Q: What is the target, and where is the site?

A: It is dTDP-4-dehydrorhamnose 3,5-epimerase, an enzyme of rhamnose biosynthesis. The site spans strands and nearby loops, mixing hydrophobic side chains, accessible backbone and glutamates.

Q: The target sequence is: MLEDVYLTSLKIIENPKGNILHGLKNTEEVFSQFGEAYFSKIKKGEIKGWKKHSKMKLNIIVPLGAIKFYLIDHKKGSSTYNMNMKVELSLLNYSRLTVPPGCWIAFEGMEEDNMLLNIASITHDPSEAETRDFSYFSI

The starting minibinder, 66 residues long, is: MDENELRILKEIKDLKQKIENGEAFLRYAQIDLARKRAEGASPADIAETEEKIRELQAGLKETRAQ

Folding the sequences together gives this model.
Amino acid sequence: MLEDVYLTSLKIIENPKGNILHGLKNTEEVFSQFGEAYFSKIKKGEIKGWKKHSKMKLNIIVPLGAIKFYLIDHKKGSSTYNMNMKVELSLLNYSRLTVPPGCWIAFEGMEEDNMLLNIASITHDPSEAETRDFSYFSI
Amino acid sequence: MDENELRILKEIKDLKQKIENGEAFLRYAQIDLARKRAEGASPADIAETEEKIRELQAGLKETRAQ
Repeated sequence: MLEDVYLTSLKIIENPKGNILHGLKNTEEVFSQFGEAYFSKIKKGEIKGWKKHSKMKLNIIVPLGAIKFYLIDHKKGSSTYNMNMKVELSLLNYSRLTVPPGCWIAFEGMEEDNMLLNIASITHDPSEAETRDFSYFSI
Repeated sequence: MDENELRILKEIKDLKQKIENGEAFLRYAQIDLARKRAEGASPADIAETEEKIRELQAGLKETRAQ
């Protein structure tokens, strides 16, 4: 388990006309501020990453398909520095993954059609993000 | 409240949050294991998830002892 990485169970409200999938409330402890929200799709077997933010906090939900996330803790002074973890998000055990600044993140599409939602604490800013090819780290 | 009391209260809050988050990951891993078994996942995938559960349980036991 990586320091300051959280997994939060989310409600699905059953309705015969279509279910309601909860996301994020600004009253939650993991919420710091709102910058932007975006969806990212990924095909089965494809991998995006690595990316590390120095300022952006990520709150990630997978409302379609399944996506496997790879994390490496590179937060300065972290008790779990250089440790890694993997977690798969989907509607099965519907949950939100919170990733603090300073962690490397990559993700892999597990089904034929996959989509994540990122509710980010800041707007896009290339000056605070680093990218590396997935092969850069052995995990 | 004095400085020692404030320090103790922060430590309790931090430990409580650690326990709650560890329990959330453990619940996730247990459900994931049940799904993999029902779907006939490979022995390697099942073993990886079983090891994760053991690690989470050990970490929770250690944290709760503090």

How are its variants judged?

A: All structures and outcomes are computed predictions, not laboratory measurements. Each variant is made from and compared with the reference, the best design so far.

Q: What does p.Gln17Met do, in the binder's first helix?

A: It is predicted to be advantageous and becomes the reference. Methionine keeps glutamine's contact with target Tyr6 and also reaches target Glu29, suggesting that a flexible nonpolar chain suits this spot.

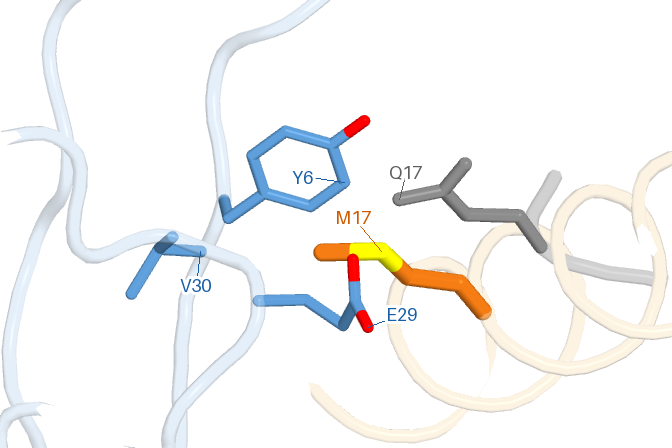
The p.Gln17Met edit beside target Tyr6, Glu29 and Val30, with the old side chain gray, the new one orange and target residues blue. Throughout, dashed lines are the polar contacts of just the one model drawn; some don't hold up in repeat predictions, and the text doesn't count them.

Q: And p.Asn21Lys?

A: Predicted binding is sharply reduced. Asparagine lies against target Tyr6 and hydrogen-bonds to the backbone of target Val5 and Leu7. With lysine, perhaps too long for that space, the binder cannot be placed reliably.

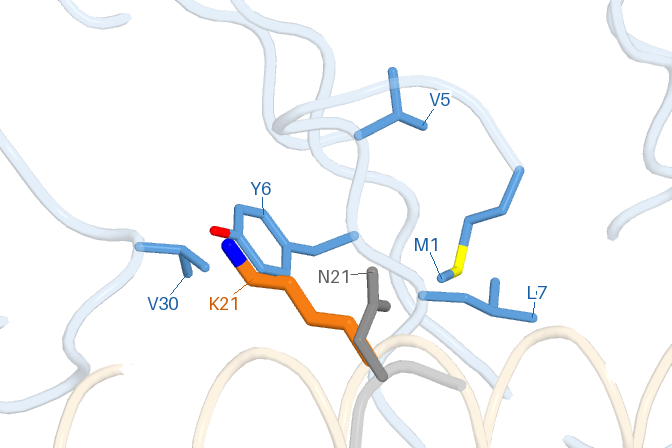
The p.Asn21Lys variant laid onto the earlier pose, near target Val5, Tyr6 and Leu7.

Q: What about p.Asn21Ser?

A: It is predicted to be tolerated, without gain, so Asn21 stays. Serine retains the contact with target Tyr6 and the backbone bond to Leu7, suggesting that the lost bond to Val5 is dispensable.

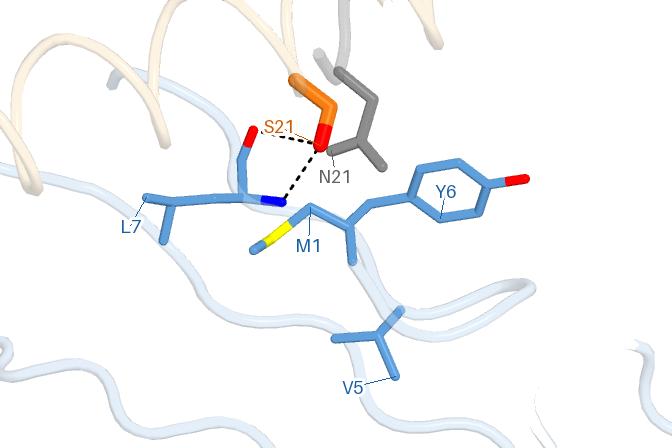
The p.Asn21Ser edit beside target Val5, Tyr6 and Leu7.

Q: How does p.Met17Arg fare?

A: It underperforms in silico. Arginine touches target Tyr6 and Glu29, as methionine does, and adds a salt bridge to Glu29. That pairing may not repay the cost of drawing charged groups out of water.

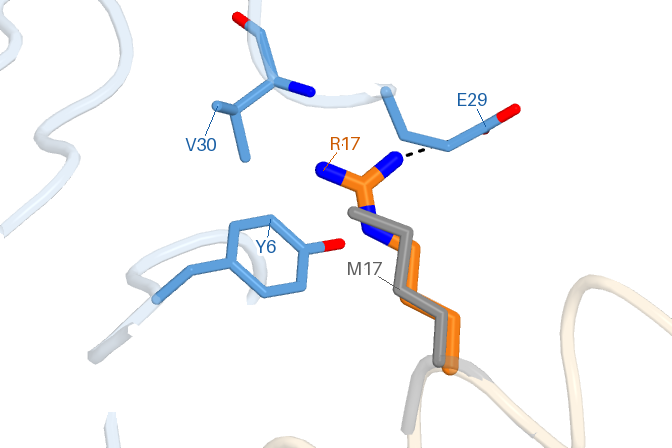
The p.Met17Arg edit beside target Tyr6 and Glu29.

Q: And p.Met17Lys?

A: Predicted binding is reduced, so Met17 remains. Lysine keeps the contact with target Tyr6 and pairs with Glu29, while binder Lys13 and Ala24 lose their packing against target Glu29 and Leu7, respectively. Again, charge seems a poor substitute for nonpolar contact.

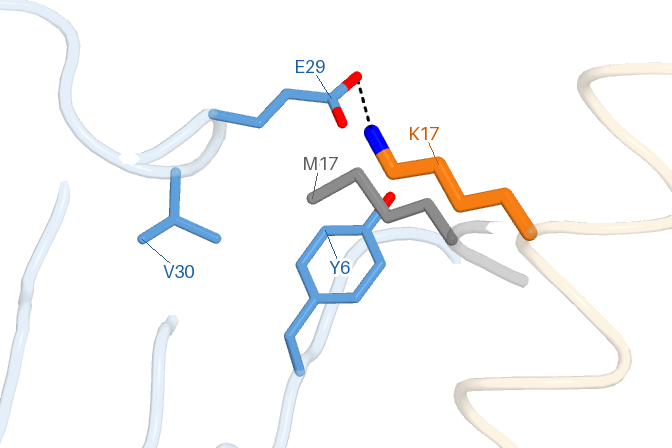
The p.Met17Lys edit beside target Tyr6 and Glu29.

Q: What happens with p.Phe25Met?

A: It is predicted to be severely damaging. Phenylalanine nestles among target Met1, Val5, Tyr6, Leu7 and Met85, whereas methionine yields no dependable binding arrangement. This hydrophobic patch probably needs the broad, rigid ring.

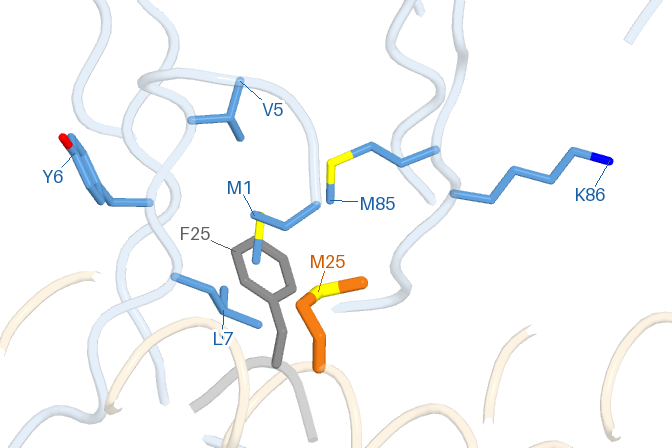
The p.Phe25Met edit among target Met1, Val5, Tyr6, Leu7 and Met85.

Q: What does p.Arg27Ala do?

A: This variant underperforms in silico. Arginine hydrogen-bonds to target Asn93, which alanine only grazes, so the missing polar reach is a likely cause.

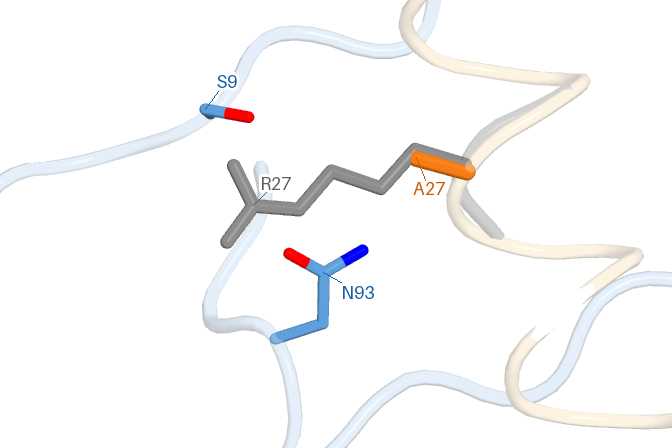
The p.Arg27Ala edit near target Ser9 and Asn93.

Q: How about p.Tyr28Asn?

A: Predicted binding is improved, and the edit joins Met17 in the reference. Asparagine gives up tyrosine's packing against target Val87 and Glu88, keeps the Leu7 contact and the hydrogen bond to Glu88's backbone, and adds one to Asn93. Binder Phe25 also reaches target Leu97, and binder Arg35 meets target Leu92. A compact polar residue may let the helix settle better, although binder Asp32 now sits near the like charge of target Glu88.

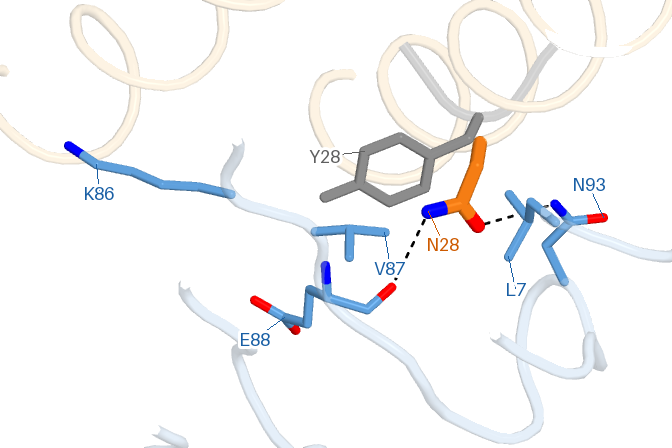
The p.Tyr28Asn edit beside target Leu7, Val87, Glu88 and Asn93.

Q: And p.Ala24His?

A: It underperforms badly in silico. Alanine simply rests on target Leu7. Histidine adds contact with target Val87 and hydrogen bonds to Asn93 and Ser95, but the binder shifts, and its Asn21 loses its hold on target Val5, Tyr6 and Leu7. The added bulk apparently costs more than the new bonds return.

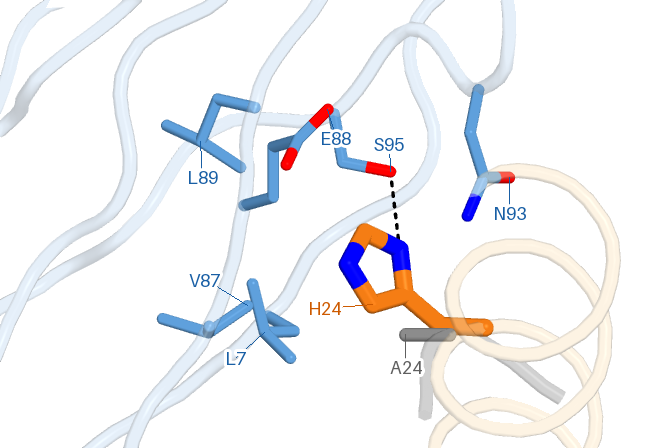
The p.Ala24His edit near target Leu7, Val87, Asn93 and Ser95, with the old binder laid onto the new pose.

Q: What comes of p.Asn28Arg?

A: It is predicted to be damaging. Asparagine's contacts with target Leu7, Glu88 and Asn93 give way to salt bridges with target Glu3 and Asp4, and the binder sits differently. The long, charged chain may not fit the original arrangement.

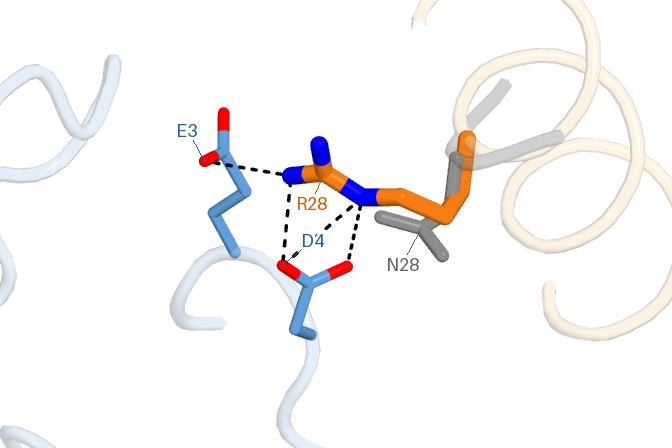
The p.Asn28Arg edit near target Glu3 and Asp4, with the old binder laid onto the new pose.

Q: And p.Asn21Phe?

A: Predicted binding is greatly reduced, and no trustworthy placement emerges. A phenyl ring cannot reproduce asparagine's hydrogen bonds to the target backbone and, like lysine, is probably too large here.

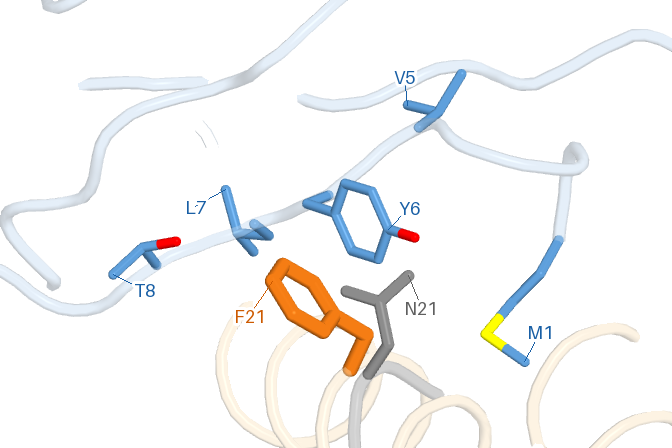
The p.Asn21Phe variant laid onto the earlier pose, near target Val5, Tyr6 and Leu7.

Q: What about p.Ile31His?

A: Predicted binding is essentially unchanged, so Ile31 stays. Both side chains lean on target Leu92 and Asn93, suggesting that this loop accepts varied chemistry.

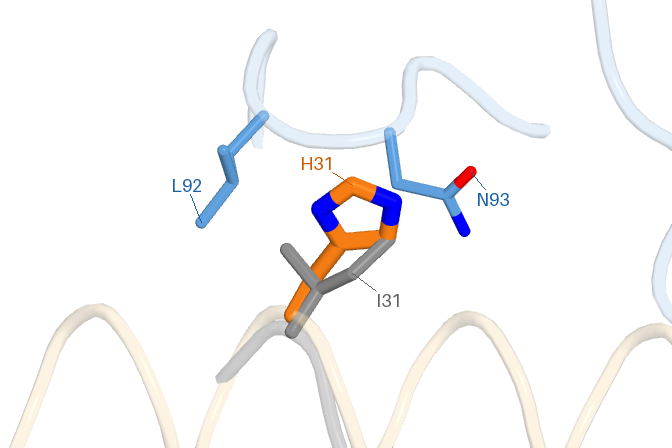
The p.Ile31His edit beside target Leu92 and Asn93.

Q: How does p.Asn28Trp compare?

A: It underperforms the reference in silico. Tryptophan restores tyrosine's contacts with target Val87 and Glu88 and keeps the backbone bond, but lacks asparagine's bond to target Asn93. Binder Phe25 and Arg35 also lose target Leu97 and Leu92, respectively, consistent with a preference for something compact at position 28.

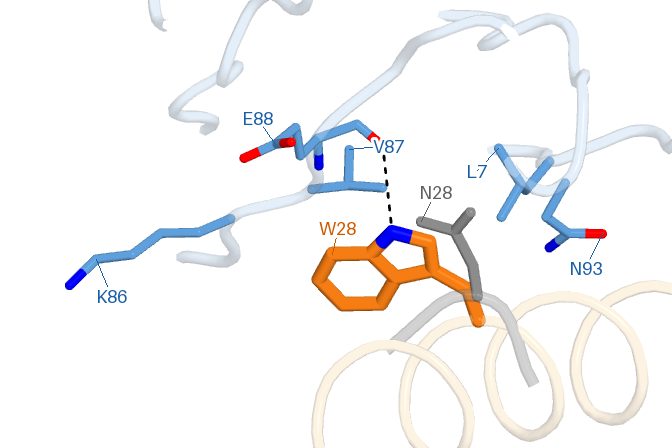
The p.Asn28Trp edit beside target Leu7, Val87, Glu88 and Asn93.

Q: And p.Ala24Tyr?

A: The edit is predicted to be highly damaging. Alanine fits against target Leu7, while tyrosine leaves the binder's placement uncertain. As with histidine, crowding is the likely explanation.

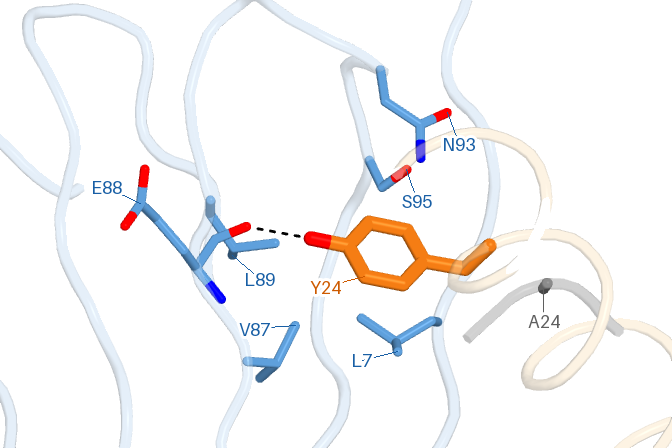
The p.Ala24Tyr edit near target Leu7, Val87, Asn93 and Ser95.

Q: What does p.Asn21Ser do in the current reference?

A: Here it outperforms in silico and is carried forward with Met17 and Asn28. Serine again keeps target Tyr6 and the Leu7 backbone bond while dropping the bond to Val5, so its own contacts do not explain the gain. Binder Arg27 gains a hydrogen bond to target Ser9, which may contribute. The same edit is neutral alongside binder Tyr28, so its value appears to depend on its neighbours.

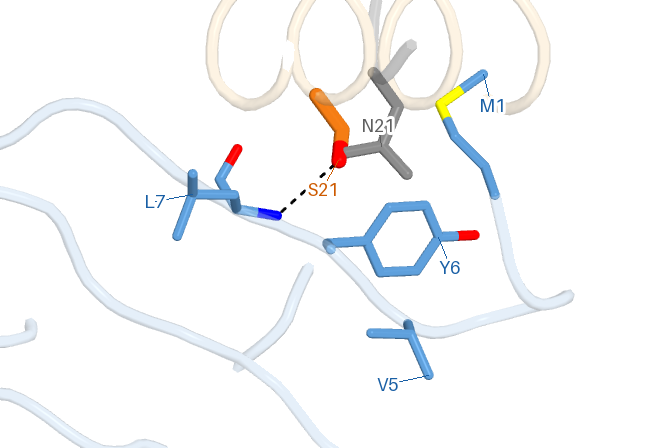
The p.Asn21Ser edit beside target Val5, Tyr6 and Leu7.

Q: What about p.Asp32Leu?

A: It is predicted to be tolerated, leaving the reference as it is. Leucine replaces a like-charge approach to target Glu88 with packing, so that repulsion may cost little.

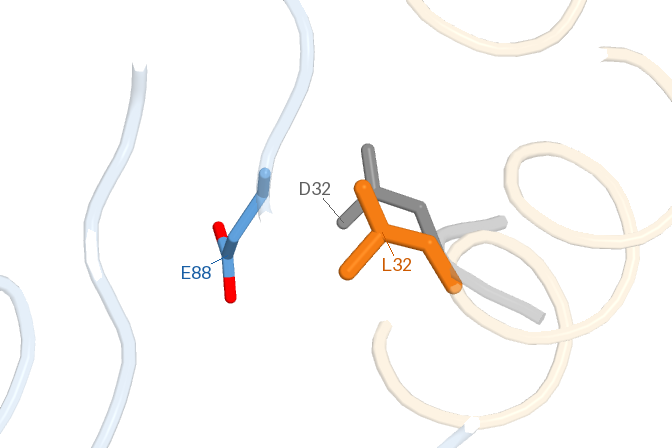
The p.Asp32Leu edit beside target Glu88.

Q: And p.Glu20Ile?

A: The variant performs about equally in silico and is not adopted. Glutamate only brushes target Leu7, and isoleucine makes no consistent contact, suggesting a peripheral position.

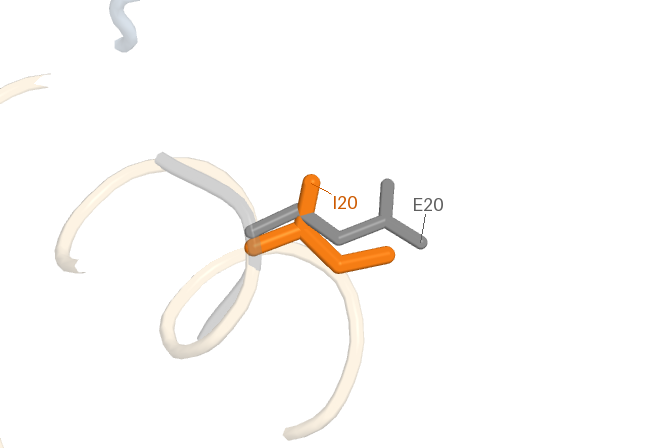
The p.Glu20Ile edit, with no target residue close enough to be drawn.

Q: How does p.Asp32Val fare?

A: Predicted binding is about the same, and Asp32 stays. Valine removes the negative charge near target Glu88 and rests against it, while binder Arg35 regains target Leu92. As with leucine, relieving the repulsion seems to matter little.

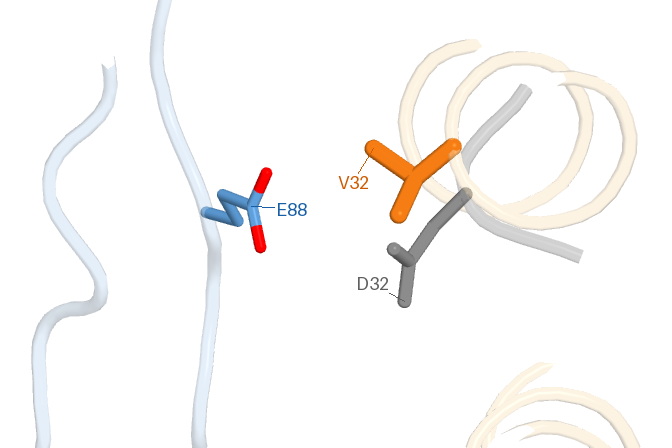
The p.Asp32Val edit beside target Glu88.

Q: Which design is best overall?

A: The one carrying p.Gln17Met, p.Asn21Ser and p.Tyr28Asn. It far outperforms the starting design in silico, and its interface is confidently predicted.

Its sequence is: MDENELRILKEIKDLKMKIESGEAFLRNAQIDLARKRAEGASPADIAETEEKIRELQAGLKETRAQ

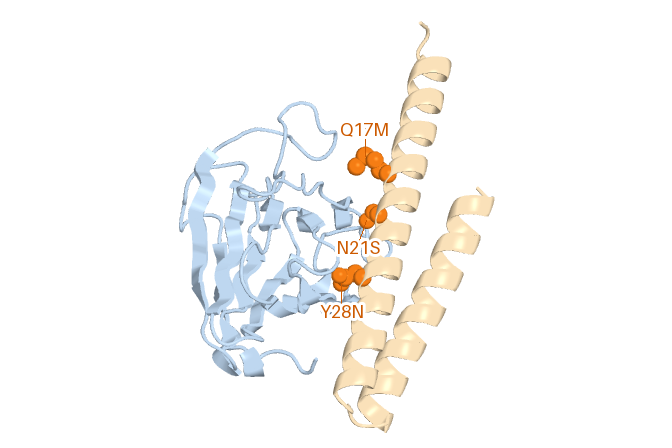
The final complex, with the target pale blue, the binder pale orange and the side chains from p.Gln17Met, p.Asn21Ser and p.Tyr28Asn as orange spheres.

Q: What does this target want from a binder?

A: The predictions favor a helix with an aromatic anchor flanked by small residues. Binder Phe25 covers target Met1, Tyr6, Leu7, Met85 and Val87, with tiny Ala24 beside it. The binder's compact, polar Ser21 and Asn28 hydrogen-bond to the target backbone at Leu7 and Glu88. Its nonpolar Met17 lies against target Tyr6 and Glu29, and its long, polar Arg27 reaches target Ser9. Binder Lys13, Arg35 and Glu48 form modelled salt bridges with target Glu29, Glu88 and Lys86, respectively, though no variant tests them.

Binder positions 20, 31 and 32 appear permissive. The predictions disfavor large side chains at 21, 24 and 28, positive charge at 17, losing the ring at 25 and trimming 27 to alanine. Extra contacts are not enough if they unseat the helix.